Client: The target is an SIS domain-containing protein from Actinomycetota.

Target sequence: MDSGSVALLRELLSGSGWLDRARELGLALRATRSPGGLLVVGTPDEEPWHVTAHLADEARLSGLPQLAPTLVRWSPPEDAPPHLRVGLDRLEQAARGETLFVLSEQQAPVPLLERVDDARRIGATILAIEGGDPELTGLAHDAITVPRDGLVTFDGAQHLVSAAAGELERRPGLRARLASLLDKVSGPHLTD

Starting minibinder sequence: SWSADEYAEVIIFLFLMLDSPEDKRKFARNFVKRLRKLLKEYPNLSLHGYRLILIIINVMMQHVDKNTKEYKALKKLYDEVNKMYQEKKAAQ

Consultant: Every structure and change in binding here is predicted rather than measured.

Client: What does changing the binder's phenylalanine 27 to leucine do?

Consultant: The variant is a comparable predicted binder, so the parent sequence, meaning the best design so far, stays. Either side chain reaches from helix 2 to the target's Leu151, suggesting that this contact does not require a ring.

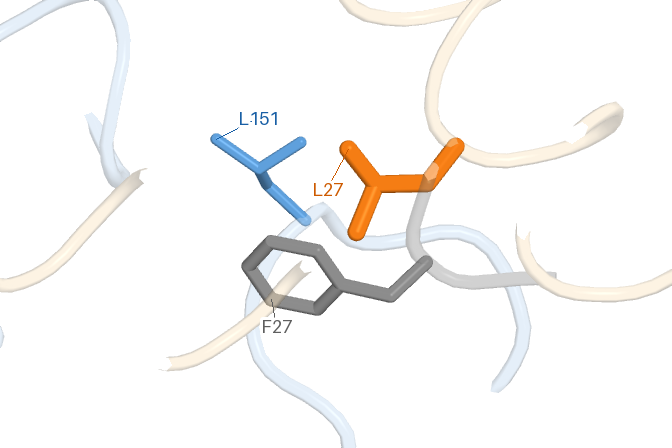
Phenylalanine 27 to leucine beside target Leu151, with the old side chain gray, the new one orange and the target blue. The close-ups each come from a single predicted structure, whose polar contacts are dashed; some don't hold up in repeat predictions, and the text doesn't count them.

Client: And tyrosine 78 to histidine?

Consultant: Predicted binding hardly moves, and Tyr78 stays. From helix 4, it only grazes the target's His189 and Leu190. Histidine makes no consistent contact, but there seems little to lose.

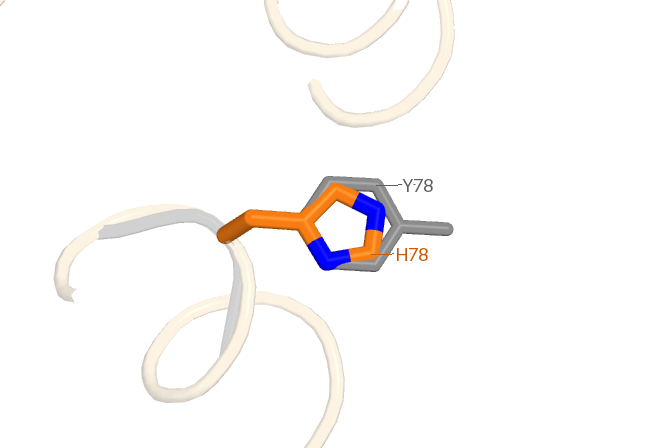
Tyrosine 78 to histidine, with the old binder overlaid on the new pose and no target residue near enough to draw.

Client: What about asparagine 30 to lysine?

Consultant: This is a better predicted binder and becomes the parent sequence. Asparagine, in helix 2, only skims the target loop from Asp149 to Leu151. Lysine rests against Asp149 and hydrogen-bonds to the backbone of the target's Arg148. Its length probably brings a donor within reach, and its charge may suit the neighboring aspartate.

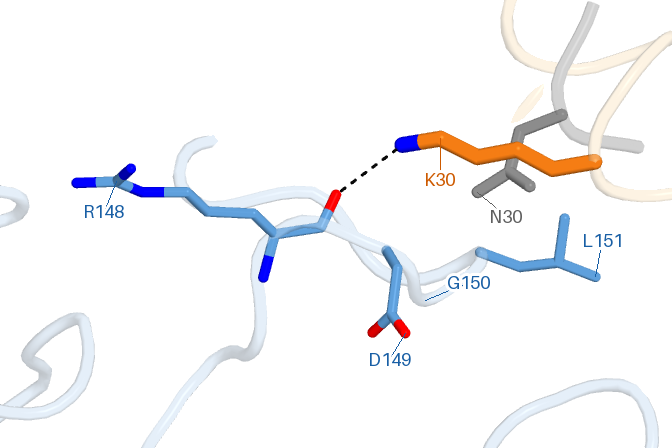
Asparagine 30 to lysine beside target Arg148, Asp149, Gly150 and Leu151.

Client: Glutamate 6 to leucine, together with glutamine 62 to asparagine?

Consultant: The pair gives a poorer predicted binder and is dropped. In helix 1, position 6 trades a faint contact with target Arg175 for another with Glu169. In helix 3, position 62 stops brushing target Val185. The binder's Ser46 also loses its backbone hydrogen bond to target Ser5. Neither replacement can be blamed individually.

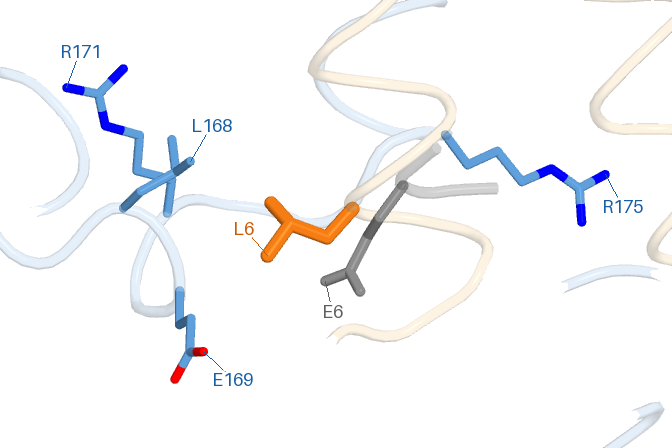
Glutamate 6 to leucine near target Glu169 and Arg175.

Client: How do leucine 35 to lysine and leucine 45 to histidine fare?

Consultant: They make a far poorer predicted binder, so both leucines stay. Leu35 in binder helix 2 lies against the target's Leu8 and Leu12, and Leu45 in the following loop also meets Leu8. The variant cannot be placed reliably on the target. Polar groups probably suit this hydrophobic patch badly, though their separate effects are unknown.

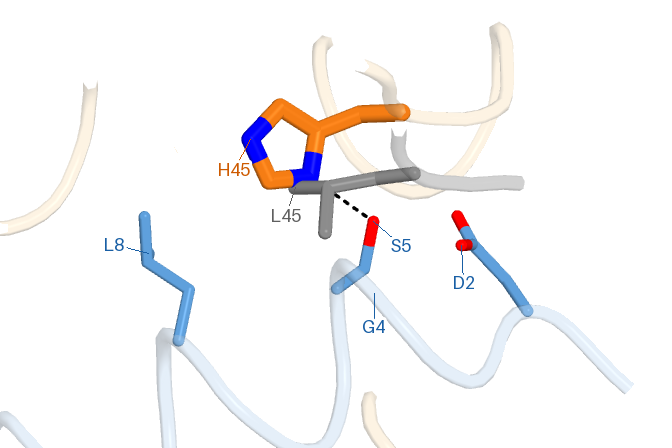
Leucine 45 to histidine with target Asp2, Gly4, Ser5 and Leu8.

Client: Leucine 14 to valine with methionine 17 to aspartate?

Consultant: Predicted binding is about level, and the parent sequence stands. Both sit in helix 1. The shorter valine keeps target Val152 but loses Gly156 and Leu160. Aspartate gives up methionine's contact with target Asp155 while staying against His159 and adding a hydrogen bond to it. That gain may help offset the losses, which include hydrogen bonds from binder Lys30 and Ser46.

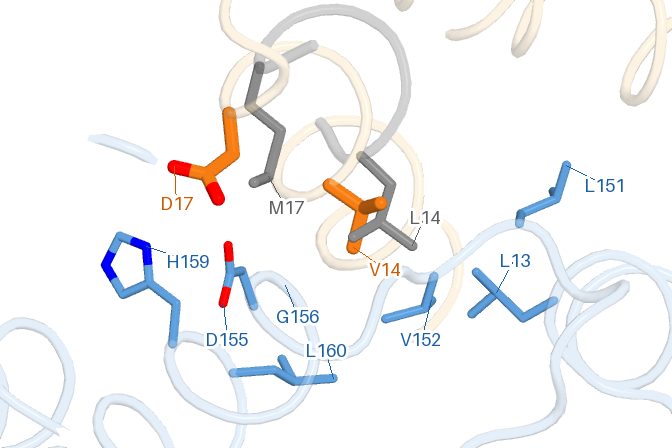
Leucine 14 to valine and methionine 17 to aspartate near target Val152, Asp155, Gly156, His159 and Leu160.

Client: And methionine 17 to histidine alone?

Consultant: That yields a poorer predicted binder, so methionine stays. Histidine still meets target His159 but not Asp155, and binder Lys30 loses its bond to target Arg148. The aspartate variant shares those losses without falling behind, so they are an incomplete explanation; its extra hydrogen bond may be the difference.

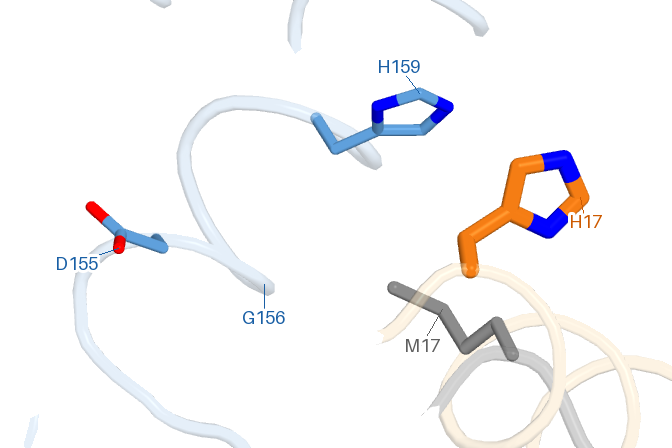
Methionine 17 to histidine beside target Asp155, Gly156 and His159.

Client: What happens with leucine 35 to serine and glycine 49 to serine?

Consultant: A far poorer predicted binder results, and neither is kept. No dependable bound arrangement emerges. Serine is probably too small and polar to cover the target's Leu8 and Leu12 as leucine does. However, Gly49 in binder helix 3 lies near target Asp2 and Ser5, where an added side chain could also interfere.

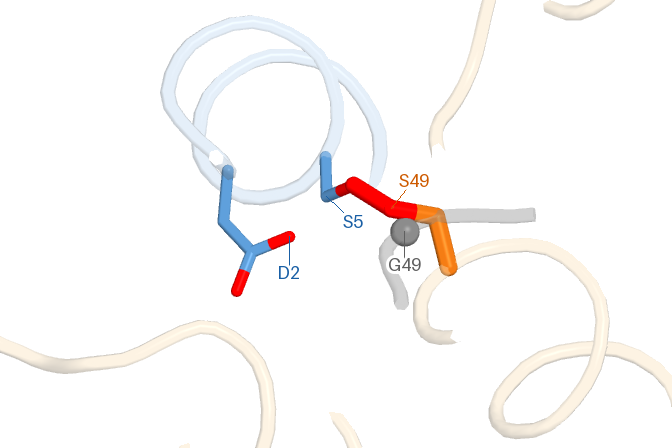
Glycine 49 to serine near target Asp2 and Ser5.

Client: Tyrosine 7 to alanine, plus phenylalanine 13 to tyrosine?

Consultant: This variant is a poorer predicted binder and is set aside. In binder helix 1, Tyr7 spreads across target Val6, Leu9, Arg10, Leu13 and Leu19, whereas alanine reaches only Leu9. Position 13 keeps target Leu178 but exchanges His159 and Leu160 for Ala163. Lost hydrophobic contact at either position could be responsible.

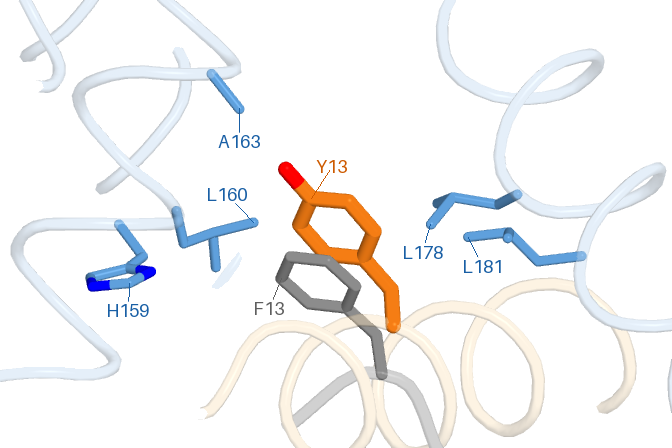
Phenylalanine 13 to tyrosine among target His159, Leu160, Ala163, Leu178 and Leu181.

Client: What about isoleucine 12 to tyrosine and phenylalanine 27 to aspartate?

Consultant: The combination is a far poorer predicted binder, so the parent sequence holds. Ile12 in binder helix 1 lightly meets target Leu182, and binder Phe27 leans on target Leu151; the variant has no reliable placement from which to read new contacts. Since leucine is tolerated at position 27, putting a charge there may be the trouble, but the bulky tyrosine could be too.

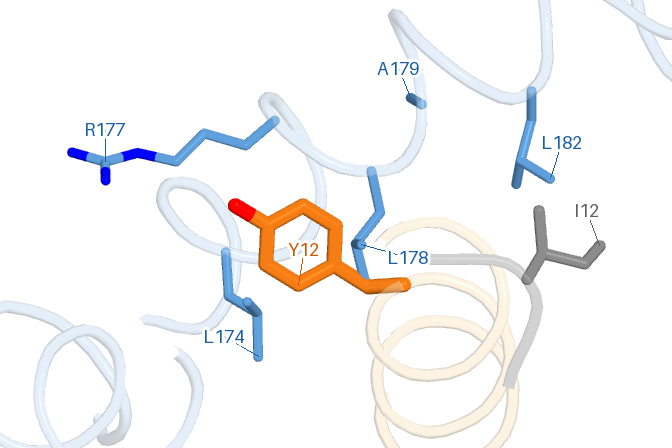
Isoleucine 12 to tyrosine, with the variant overlaid on the earlier design's pose near target Leu178, Ala179 and Leu182.

Client: Glutamate 9 to glycine with arginine 34 to leucine?

Consultant: Together they make a better predicted binder, and both join Lys30 in the parent sequence. Glutamate in helix 1 presses on target Leu178 and Leu182, while glycine only brushes Leu178 and Leu181. In helix 2, leucine keeps arginine's contact with target Leu151 but loses its hydrogen bonds to the backbone of Glu11 and Leu12. Binder Val10 also gains contact with target Leu178. Removing charges beside leucines may help, but neither replacement can claim the credit alone.

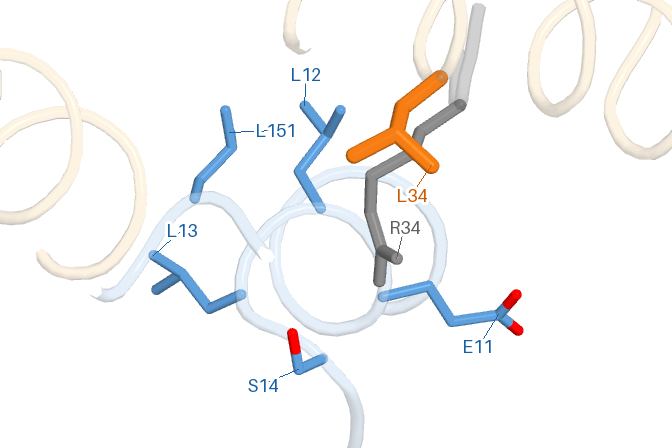
Arginine 34 to leucine beside target Glu11, Leu12 and Leu151.

Client: How about serine 1 to arginine and leucine 39 to phenylalanine?

Consultant: That is a similar predicted binder, and neither is adopted. The binder's first residue hydrogen-bonds to target Arg175 through its backbone, which arginine does just as serine does. In helix 2, phenylalanine takes over leucine's contact with target Leu8. Some contacts elsewhere disappear, including binder Tyr85 with target Thr191, at little apparent cost.

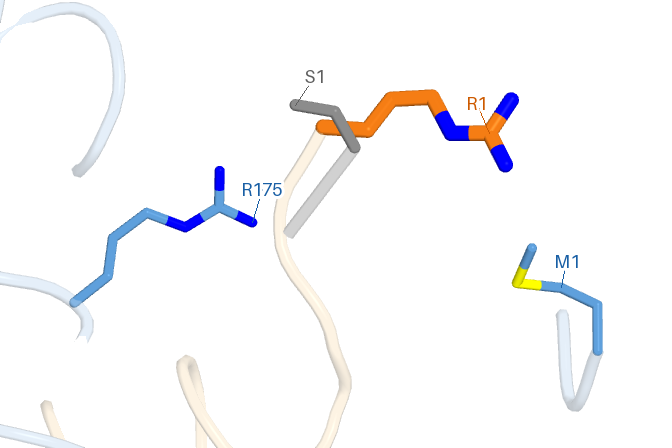
Serine 1 to arginine near target Met1 and Arg175.

Client: And tyrosine 7 to alanine by itself?

Consultant: It gives a poorer predicted binder, so tyrosine remains. Alanine again holds only target Leu9, giving up Val6, Arg10, Leu13 and Leu19. With no second replacement involved, the decline traces to position 7, probably because a methyl group cannot cover the surface that the ring does.

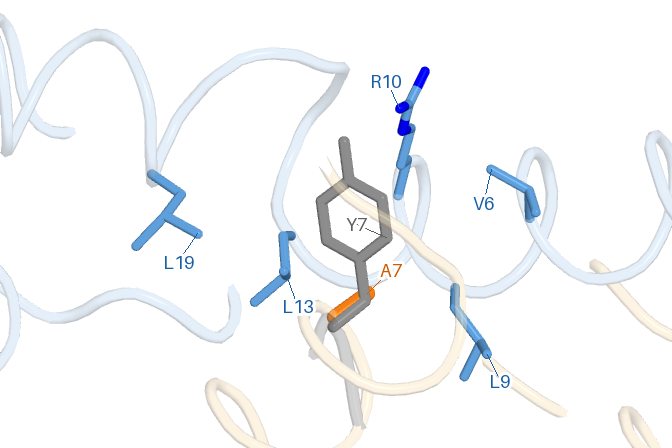
Tyrosine 7 to alanine among target Val6, Leu9, Arg10, Leu13 and Leu19.

Client: Leucine 54 to tyrosine with isoleucine 55 to valine?

Consultant: Predicted binding is much the same, leaving the parent sequence in place. In helix 3, position 54 shifts from target Thr191 to Leu190. Valine loses isoleucine's contact with Leu190 and only skims target Leu182, Val185 and Ser186. The larger side chain may be making up for the smaller one.

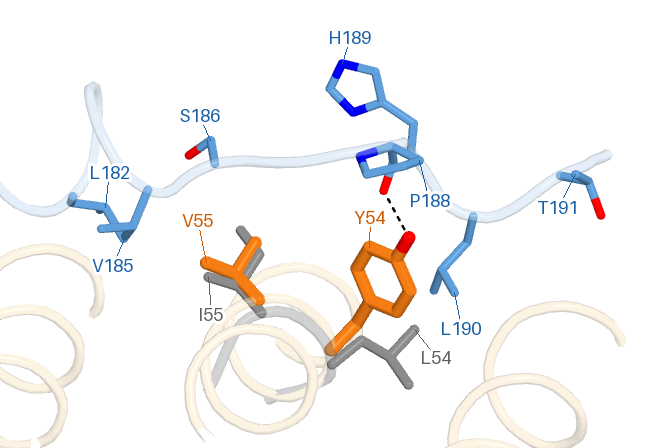
Isoleucine 55 to valine and leucine 54 to tyrosine near target Leu182, Val185, Ser186, Leu190 and Thr191.

Client: What does tryptophan 2 to phenylalanine do?

Consultant: It produces a poorer predicted binder, and tryptophan is retained. From the binder's opening loop, either ring lies against target Leu19, Asp20 and Arg175. Only tryptophan has a ring NH to donate a hydrogen bond to Asp20, and losing that bond is the likely cause.

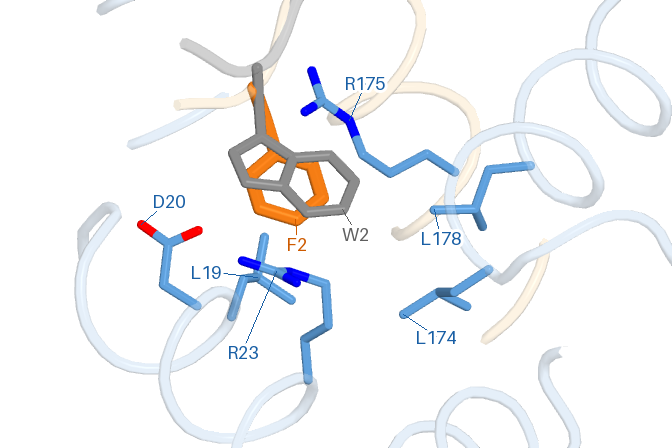
Tryptophan 2 to phenylalanine beside target Leu19, Asp20 and Arg175.

Client: Asparagine 58 to histidine?

Consultant: This is about as good a predicted binder, and asparagine stays. It touches target Leu190 from helix 3, whereas histidine finds no lasting partner, so that contact seems to contribute little.

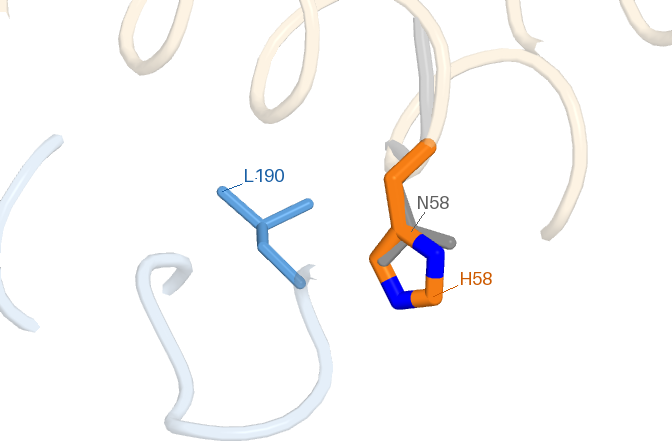
Asparagine 58 to histidine near target Leu190.

Client: And leucine 34 to tyrosine?

Consultant: Predicted binding is essentially unchanged, so Leu34 remains. Tyrosine keeps target Leu151, adds Gly150 and hydrogen-bonds to the backbone of Asp149. The contacts do not explain why these additions bring no gain.

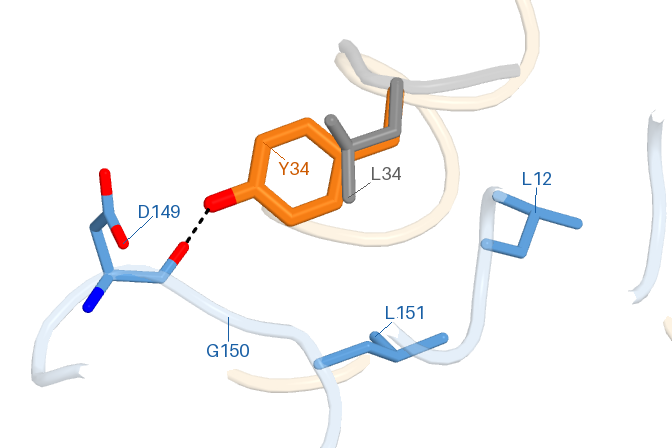
Leucine 34 to tyrosine beside target Asp149, Gly150 and Leu151.

Client: How does isoleucine 55 to lysine fare?

Consultant: It is a better predicted binder and is carried forward. Lysine preserves isoleucine's contact with target Leu190, adds Leu182 and forms a salt bridge with Asp183. Its hydrocarbon stem probably suits the leucines while its charged tip reaches the aspartate. Helix 1 contacts also shift, with binder Asp5 and Glu6 now meeting target Ala179.

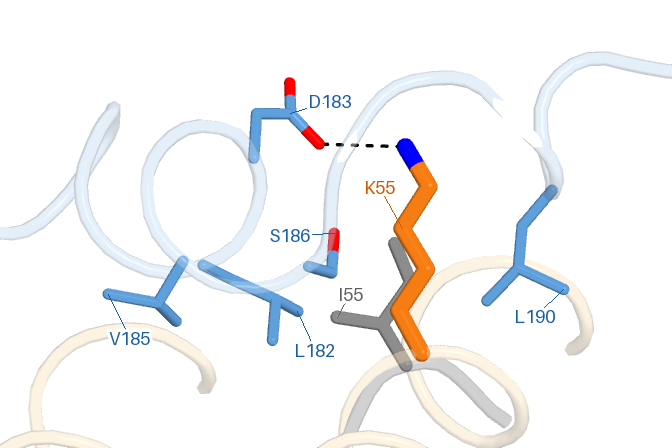
Isoleucine 55 to lysine beside target Leu182, Asp183 and Leu190.

Client: Which design is best overall?

Consultant: The one combining glutamate 9 to glycine, asparagine 30 to lysine, arginine 34 to leucine and isoleucine 55 to lysine. It is a far better predicted binder than the start, with a confidently modelled interface, although Lys30's bond to target Arg148 no longer appears there.

Final sequence: SWSADEYAGVIIFLFLMLDSPEDKRKFARKFVKLLRKLLKEYPNLSLHGYRLILKIINVMMQHVDKNTKEYKALKKLYDEVNKMYQEKKAAQ

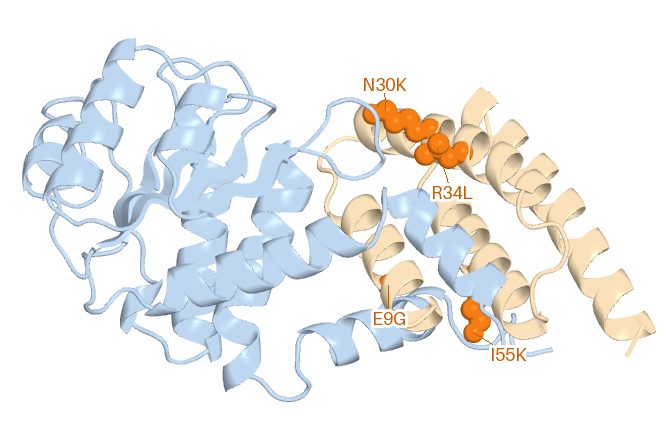
The whole final complex, with the target pale blue, the binder pale orange and side chains that differ from the start as orange spheres.

Client: So what does this target want from a binder?

Consultant: The predictions favor hydrophobic cover for its exposed leucines. Binder Tyr7 supplies a large ring over target Leu9, Leu13 and Leu19. Binder Leu35 and Leu45 cover target Leu8, while binder positions 27 and 34 meet target Leu151 with either leucine or an aromatic ring. They also favor well-placed polar groups: tryptophan at position 2 for target Asp20, lysine at 55 for target Asp183, and lysine at 30 near the target's Arg148 loop.

They disfavor alanine at binder position 7, phenylalanine at 2 and histidine at 17. The largest predicted losses all involve a polar or charged side chain replacing a hydrophobic one at 27, 35 or 45, so those replacements are best avoided, though each is seen only as part of a pair.